# Tuning a nanobody against an HxlR family transcriptional regulator

The surface covered by this nanobody is largely helical, with a hydrophobic patch bordered by basic side chains and a helix rich in glutamate. It belongs to the target, an HxlR family transcriptional regulator from Ktedonobacterales.

Target sequence: MCTRYQQAANLISKRWTPLILKVLLLRPCHYSEIARMVGHISDRVLSIRLRELEEQEIIKRTVFNEIPVRVEYELTAKGQALSEVVEAIERWGAEWLPKPGEDSTPQKDVQQKTG

Starting nanobody (VHH) sequence: QVQLVESGGGLVQPGGSLRLSCAASGFTFNIYIMNWVRQPPGKGLEWVSGISPFSDLATYADSVEGRFTIIRDNDKKMVYLQMTSLKTEDTAVYYCAKDKGGNIRRLLRRLARNSEGQGTQVTVSS

This is the structural model for those sequences.
Amino acid sequence: MCTRYQQAANLISKRWTPLILKVLLLRPCHYSEIARMVGHISDRVLSIRLRELEEQEIIKRTVFNEIPVRVEYELTAKGQALSEVVEAIERWGAEWLPKPGEDSTPQKDVQQKTG
Amino acid sequence: QVQLVESGGGLVQPGGSLRLSCAASGFTFNIYIMNWVRQPPGKGLEWVSGISPFSDLATYADSVEGRFTIIRDNDKKMVYLQMTSLKTEDTAVYYCAKDKGGNIRRLLRRLARNSEGQGTQVTVSS
């Protein structure tokens, strides 16, 4: 039986899931837009991840009754609450990991207060 | 206190270009998605573009994609909107706005009650 912490960690640690969330934090997207913005993800894997996120009520799939039918994926309130997790990953990575193609060492942010 | 100061607007002919600037202060800039939002004359606010905290993702409304480019400079705490191929429909007051993301409608409602900047007027006219 998984704890709530283990359930959350398992969700976030699946390959591609944090990046899919990051894309949807910018705006609602249809499938091909998510695939393009995430990049290097197969259709099979993307479909599986989106289904899993929908089943967990993290995203919702909305069908707009237009001609042709328009389908969008959007974060739910539960999914929007993960913005703080995505932000923490971004902030830690920006501080401690090198930029792509640069040779740099981790630095502490001099704007942090010391107490 | 949060301050966002937009500038760079003006009068331009259709097909022209402008670059808008937004100077940010009073908050930790690099943890927010930054957005441009506009208000056409006599209409409500509409979202134009957004950029992730570290510039690795940028998105645009369909009406401006391919013509506008959002850029941010975290060292200078600046956001820019490079606009090209301007149309009369782009005439609006342009605002920049910070957000945690996930709900553009909530962002627009917040700004309708409480814009953080005065905006900058863009007028595209023959």
């Amino acid at each position: 039986m998984c704890t709530r912490y283990q359930q959350a960690a398992n969700l976030i640690s699946k390959r591609w899931t944090p990046l899919i969330l990051k894309v949807l934090l910018l705006r609602p997207c249809h499938y091909s837009e998510i695939a393009r913005m995430v990049g290097h993800i197969s259709d099979r894997v993307l479909s599986i991840r989106l289904r899993e996120l929908e089943e967990q009520e993290i995203i919702k799939r909305t069908v707009f009754n237009e001609i042709p039918v328009r389908v969008e994926y959007e974060l739910t309130a539960k999914g929007q609450a993960l913005s703080e997790v995505v932000e923490a990953i971004e902030r830690w990575g920006a501080e401690w990991l090198p930029k792509p193609g640069e040779d740099s060492t981790p630095q502490k942010d001099v704007q942090q207060k010391t107490g | 206190q949060v301050q966002l100061v937009e500038s760079g607007g003006g009068l331009v002919q259709p097909g022209g270009s402008l670059r808008l600037s937004c100077a940010a202060s009073g908050f930790t800039f690099n943890i927010y998605i930054m957005n441009w939002v506009r208000q056409p004359p006599g209409k409500g606010l509409e979202w134009v573009s957004g950029i992730s905290p570290f510039s690795d993702l940028a998105t645009y409304a369909d009406s401006v994609e391919g013509r506008f480019t959002i850029i941010r400079d975290n060292d200078k705490k600046m956001v820019y909107l490079q606009m090209t191929s301007l149309k009369t429909e782009d005439t609006a007051v342009y605002y920049c706005a910070k957000d945690k993301g996930g709900n553009i409608r909530r962002l627009l409602r917040r700004l309708a009650r409480n814009s953080e900047g005065q905006g900058t007027q863009v007028t595209v006219s023959s």

Residues are numbered sequentially along each chain, not by an antibody scheme. The binder's Ile33, Leu57 and Thr59 cover the patch around target Leu26, while its Ile31, Pro53, Phe54 and Lys100 meet the helix carrying target Glu87 and Glu90.

All structures and outcomes here are computed, and none is measured in a laboratory. Each variant is compared with the baseline, the best design up to that point.

## 1. K100L

The K100L variant is predicted to be a far weaker binder than the baseline. Binder Lys100 forms a salt bridge with target Glu87, whereas the leucine variant has no reliable docked structure. Losing the positive charge beside an acidic helix is a likely cause.

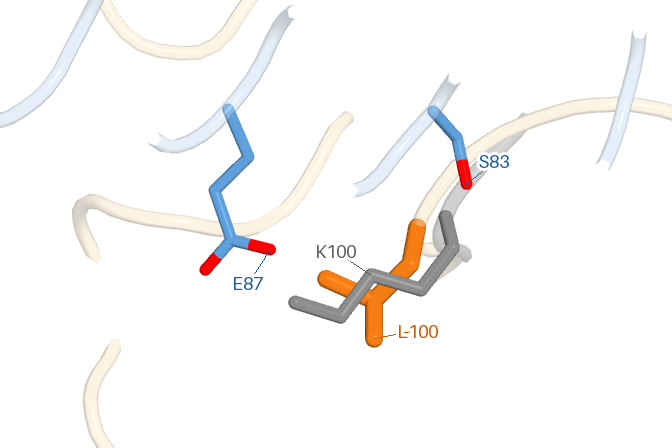
K100L laid onto the baseline pose, with the old side chain gray, the new one orange and target Ser83 and Glu87 blue. Each close-up shows one of several predicted models, with close polar atoms joined by dashes; a bond that most other predictions lack is treated as absent in the text.

## 2. T59E

Built from the same baseline, T59E is much the weaker binder in prediction. Binder Thr59 rests against target Leu26, Arg27 and Met37, and with glutamate the binding geometry becomes uncertain. Burying a carboxylate among hydrophobic groups may cost more than the nearby arginine can repay.

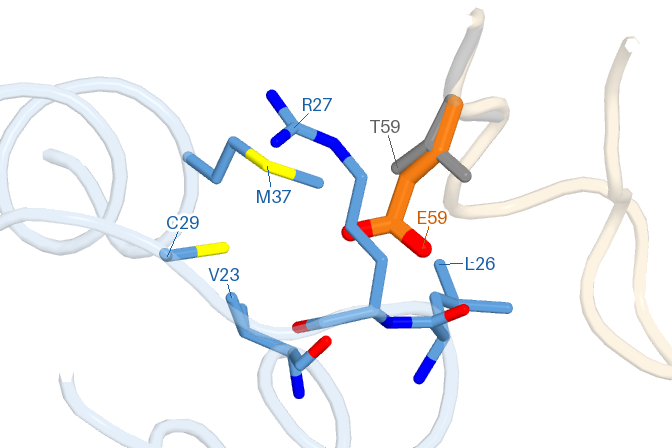
T59E laid onto the baseline pose, near target Leu26, Arg27 and Met37.

## 3. L57Y

The L57Y mutation greatly decreases predicted affinity. Binder Leu57 fits against target Lys22, Val23 and Leu26, but the tyrosine variant cannot be placed with confidence. The aromatic ring is probably too large for this space.

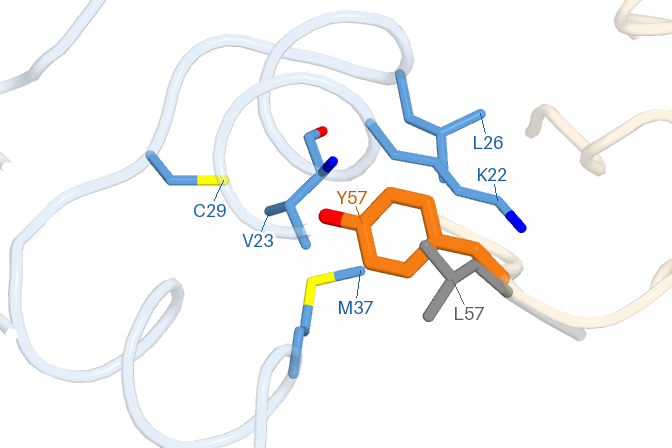
L57Y overlaid on the baseline pose, near target Lys22, Val23 and Leu26.

## 4. K100R

The K100R variant is expected to bind far worse. Arginine keeps the charge that pairs binder Lys100 with target Glu87, yet no dependable pose emerges. Charge alone therefore seems insufficient, and lysine's slim shape may also matter.

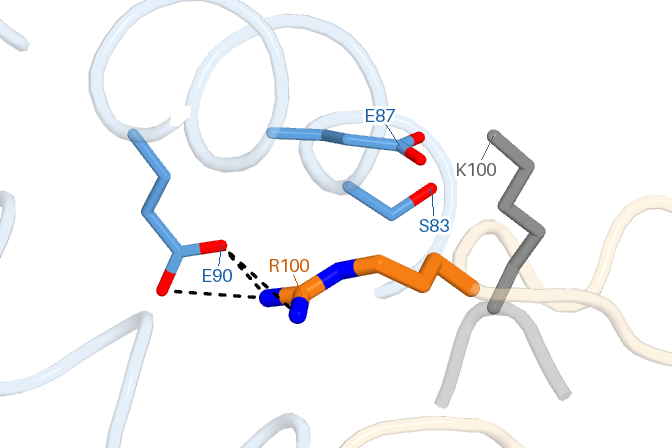
K100R with target Ser83, Glu87 and Glu90.

## 5. L57I

L57I makes modelled binding far weaker. Leucine's packing against target Lys22, Val23 and Leu26 gives way to an uncertain interface. Isoleucine has the same volume but branches nearer the backbone, which suggests that this site selects for shape as well as size.

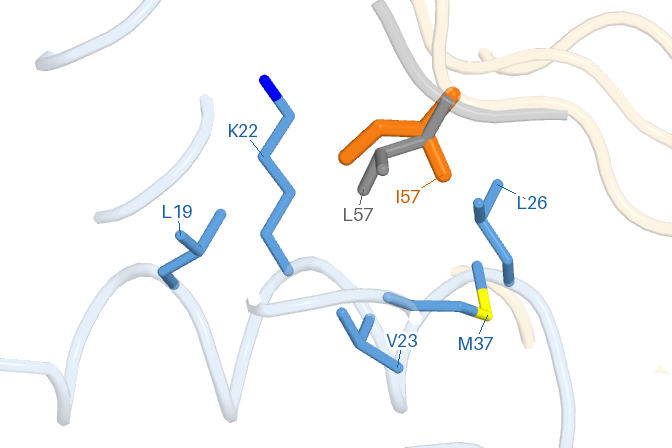
L57I overlaid on the baseline pose, near target Lys22, Val23 and Leu26.

## 6. R106I

The binder bearing R106I is predicted to engage the target far less tightly than the baseline does. Binder Arg106 hydrogen-bonds to target Gln80. An isoleucine side chain cannot do so, which may be why the variant finds no convincing pose.

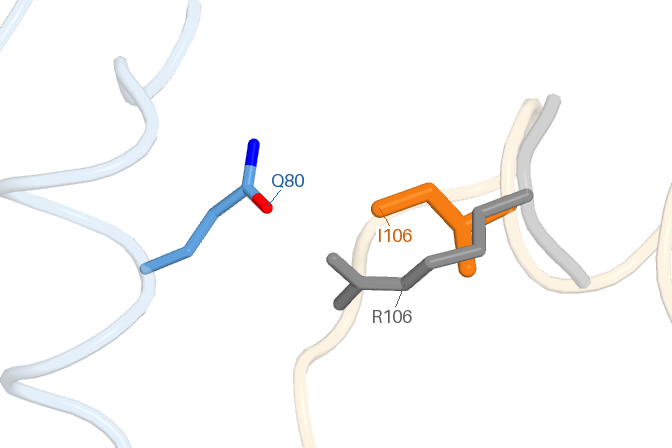
R106I laid onto the baseline pose, beside target Gln80.

## 7. K100Y

The K100Y variant is computed to be a far weaker binder than the baseline. Tyrosine cannot reproduce the salt bridge to target Glu87, and the binder's placement is unresolved. Taken with leucine and arginine, this suggests a need for both lysine's charge and its shape.

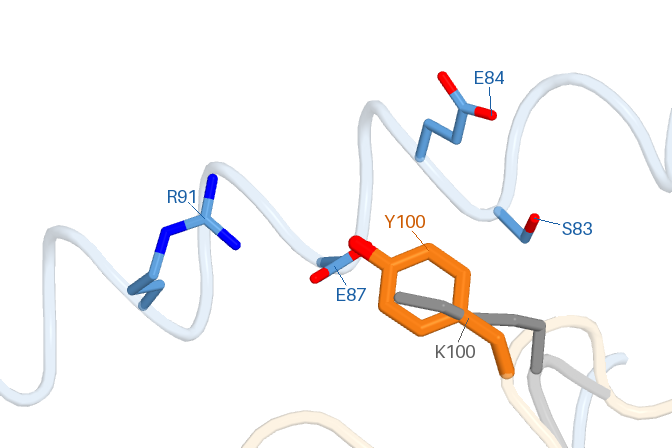
K100Y laid onto the baseline pose, near target Ser83, Glu84, Glu87 and Arg91.

## 8. T59Q

Built from the baseline, T59Q is by far the weaker predicted binder. No trustworthy arrangement replaces threonine's contacts with target Leu26, Arg27 and Met37. Since glutamine is neutral, the difficulty it shares with glutamate may be a long side chain with a polar tip.

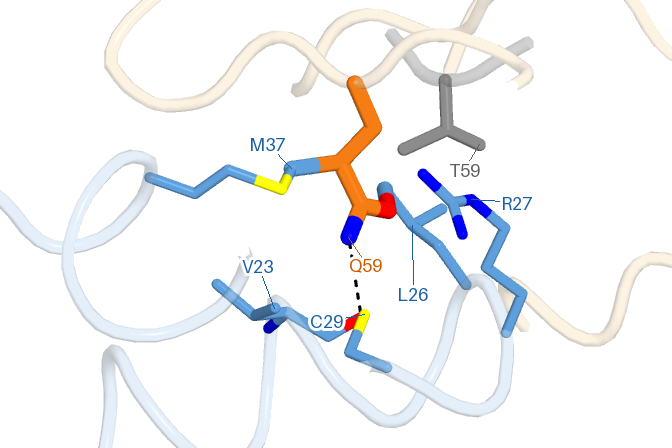
T59Q with target Leu26, Arg27 and Met37.

## 9. D56Y

The D56Y mutation sharply decreases computed affinity. Binder Asp56 forms a salt bridge with target Lys22, although it also lies near the like charge of target Glu90. Tyrosine leaves the pose in doubt, so the lost bridge or added bulk probably outweighs any relief from repulsion. The starting design is still the baseline.

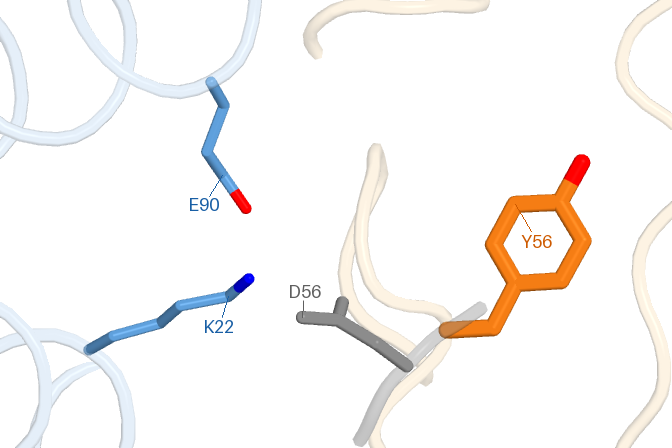
D56Y overlaid on the baseline pose, near target Lys22 and Glu90.

## 10. T59M

The T59M variant is predicted to bind the target better. Methionine keeps threonine's contacts with target Leu26, Arg27 and Met37 and also reaches Cys29. Elsewhere, binder Asp62 gains a salt bridge with target Arg27. A flexible, nonpolar chain appears to suit this patch where polar ones of similar length do not. T59M joins the baseline.

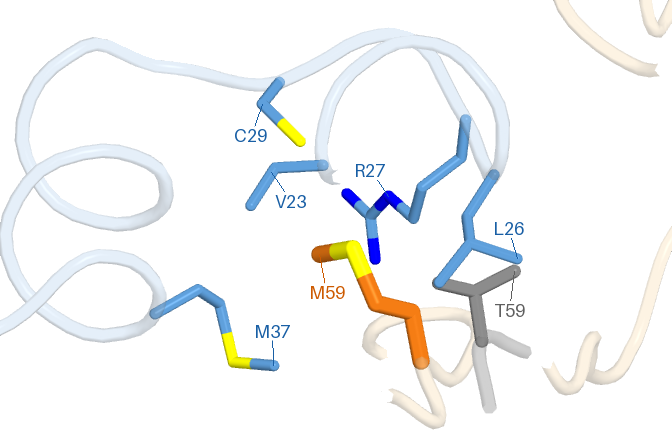
T59M with target Leu26, Arg27, Cys29 and Met37.

## 11. I104V

I104V makes predicted binding weaker than that of the new baseline. Valine still lies against target Arg27, as isoleucine does, but neighboring binder Asn103 loses its contact with target Gln80. The smaller side chain may let the binder's loop settle differently, and Ile104 is retained.

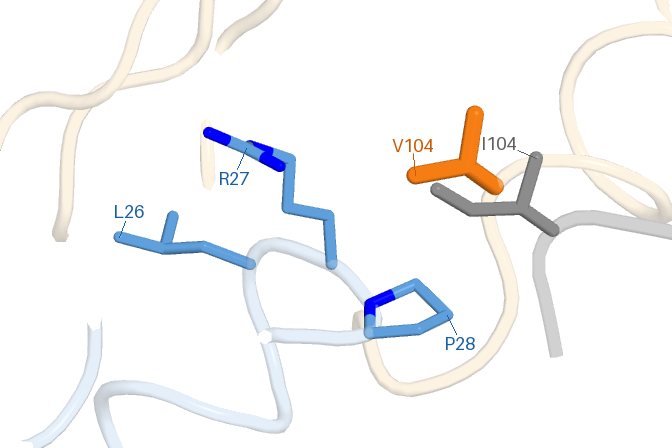
I104V with target Leu26, Arg27 and Pro28.

## 12. M59I

The binder bearing M59I is expected to engage the target far less tightly than the baseline does. Binder Met59 spans target Leu26, Arg27, Cys29 and Met37, while isoleucine yields no reliable complex. Hydrophobicity alone seems inadequate: isoleucine lacks methionine's reach and is bulkier than the original threonine.

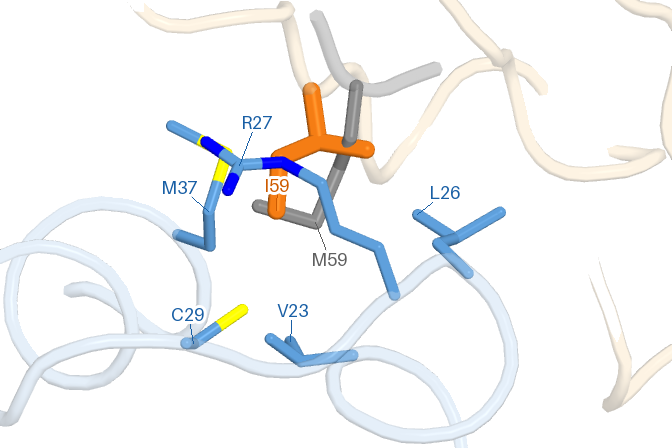
M59I with target Leu26, Arg27, Cys29 and Met37.

## 13. I31R

The I31R variant is predicted to be a far stronger binder than the baseline. Binder Ile31 leans on target Glu87; arginine preserves that contact and adds a salt bridge to the same residue. It also lies along target Arg91, where the new attraction and packing apparently outweigh the repulsion of like charges. I31R is carried forward with T59M.

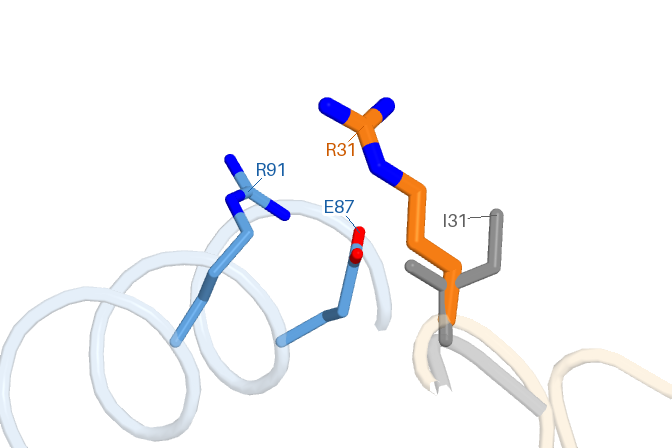
I31R with target Glu87 and Arg91.

## 14. I33V

Built from this double mutant, I33V is much the weaker binder in prediction. Binder Ile33 touches target Leu25 and Leu26, but valine reaches only Leu26. Removing a methylene group probably leaves a gap in the hydrophobic packing, and Ile33 stays.

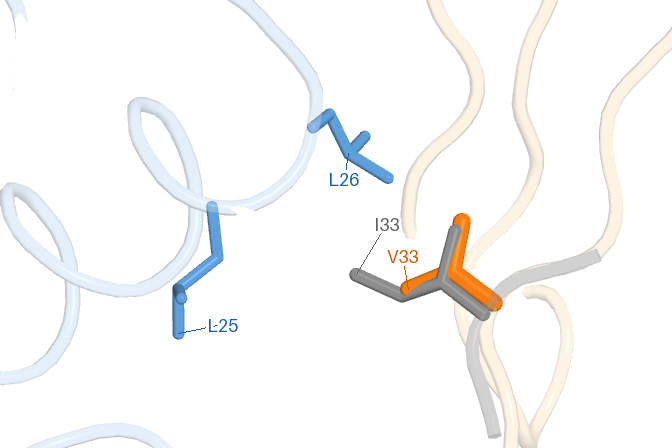
I33V with target Leu25 and Leu26.

## 15. G102K

The G102K mutation greatly decreases modelled affinity. The backbone of binder Gly102 hydrogen-bonds to the backbone of target Leu25 and to target Gln80. Lysine loses these bonds and merely grazes Gln80, with which binder Asn103 also loses contact. A side chain here probably prevents the loop's close approach. Binder Arg105 no longer sits near the like charge of target Lys60, but any benefit appears too small to compensate.

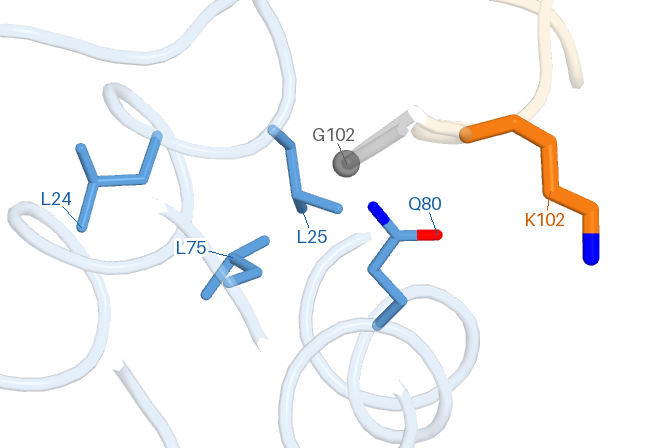
G102K with target Leu24, Leu25, Leu75 and Gln80.

## 16. S52N

The S52N variant is predicted to bind far worse. Binder Ser52 only brushes target Lys22, Leu26 and Glu90. Asparagine gains a hydrogen bond to Glu90, while binder Ile104 loses its packing against target Pro28. These contacts do not readily explain so large a decline. The baseline is unchanged.

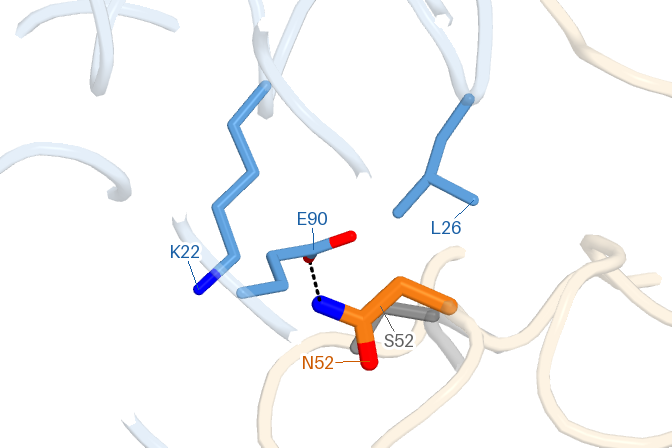
S52N with target Lys22, Leu26 and Glu90.

## The final design

The best design overall is I31R/T59M, which is predicted to bind far better than the starting nanobody.

Final sequence: QVQLVESGGGLVQPGGSLRLSCAASGFTFNRYIMNWVRQPPGKGLEWVSGISPFSDLAMYADSVEGRFTIIRDNDKKMVYLQMTSLKTEDTAVYYCAKDKGGNIRRLLRRLARNSEGQGTQVTVSS

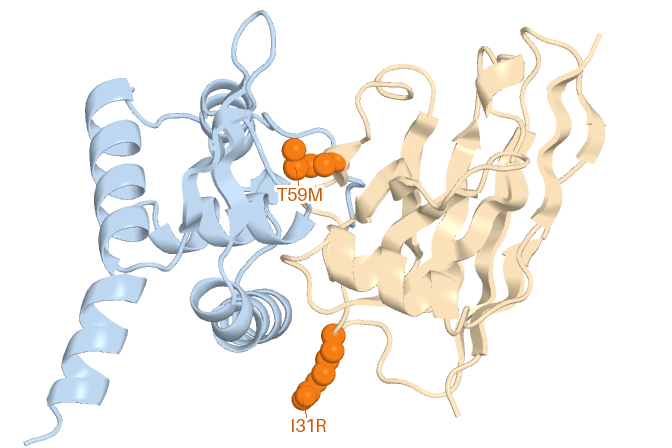
The final complex, with the target pale blue, the binder pale orange and the I31R/T59M side chains as orange spheres.

## What this target wants from a binder

On the hydrophobic patch around target Leu26, the predictions favor precisely shaped nonpolar side chains: isoleucine at binder position 33, leucine at 57 and methionine at 59. Binder Ile104, against target Arg27 and Pro28, is preferred to the shorter valine.

Around the patch, they favor complementary charges and hydrogen bonds. In the final model, binder Arg31 pairs with target Glu87, binder Lys100 with target Glu84 and Glu87, and binder Asp56 with target Lys22. Binder Arg106 hydrogen-bonds to target Gln80. Small residues are favored at binder Gly102, whose backbone bonds directly to the target, and at binder Ser52.

The changes they disfavor in the binder are long polar side chains at 59, tyrosine at 56 or 57, uncharged replacements at 100 or 106, and added bulk at 52 or 102. Even conservative mutations deserve caution on this surface, since L57I, M59I, I33V and K100R each carry a large predicted cost.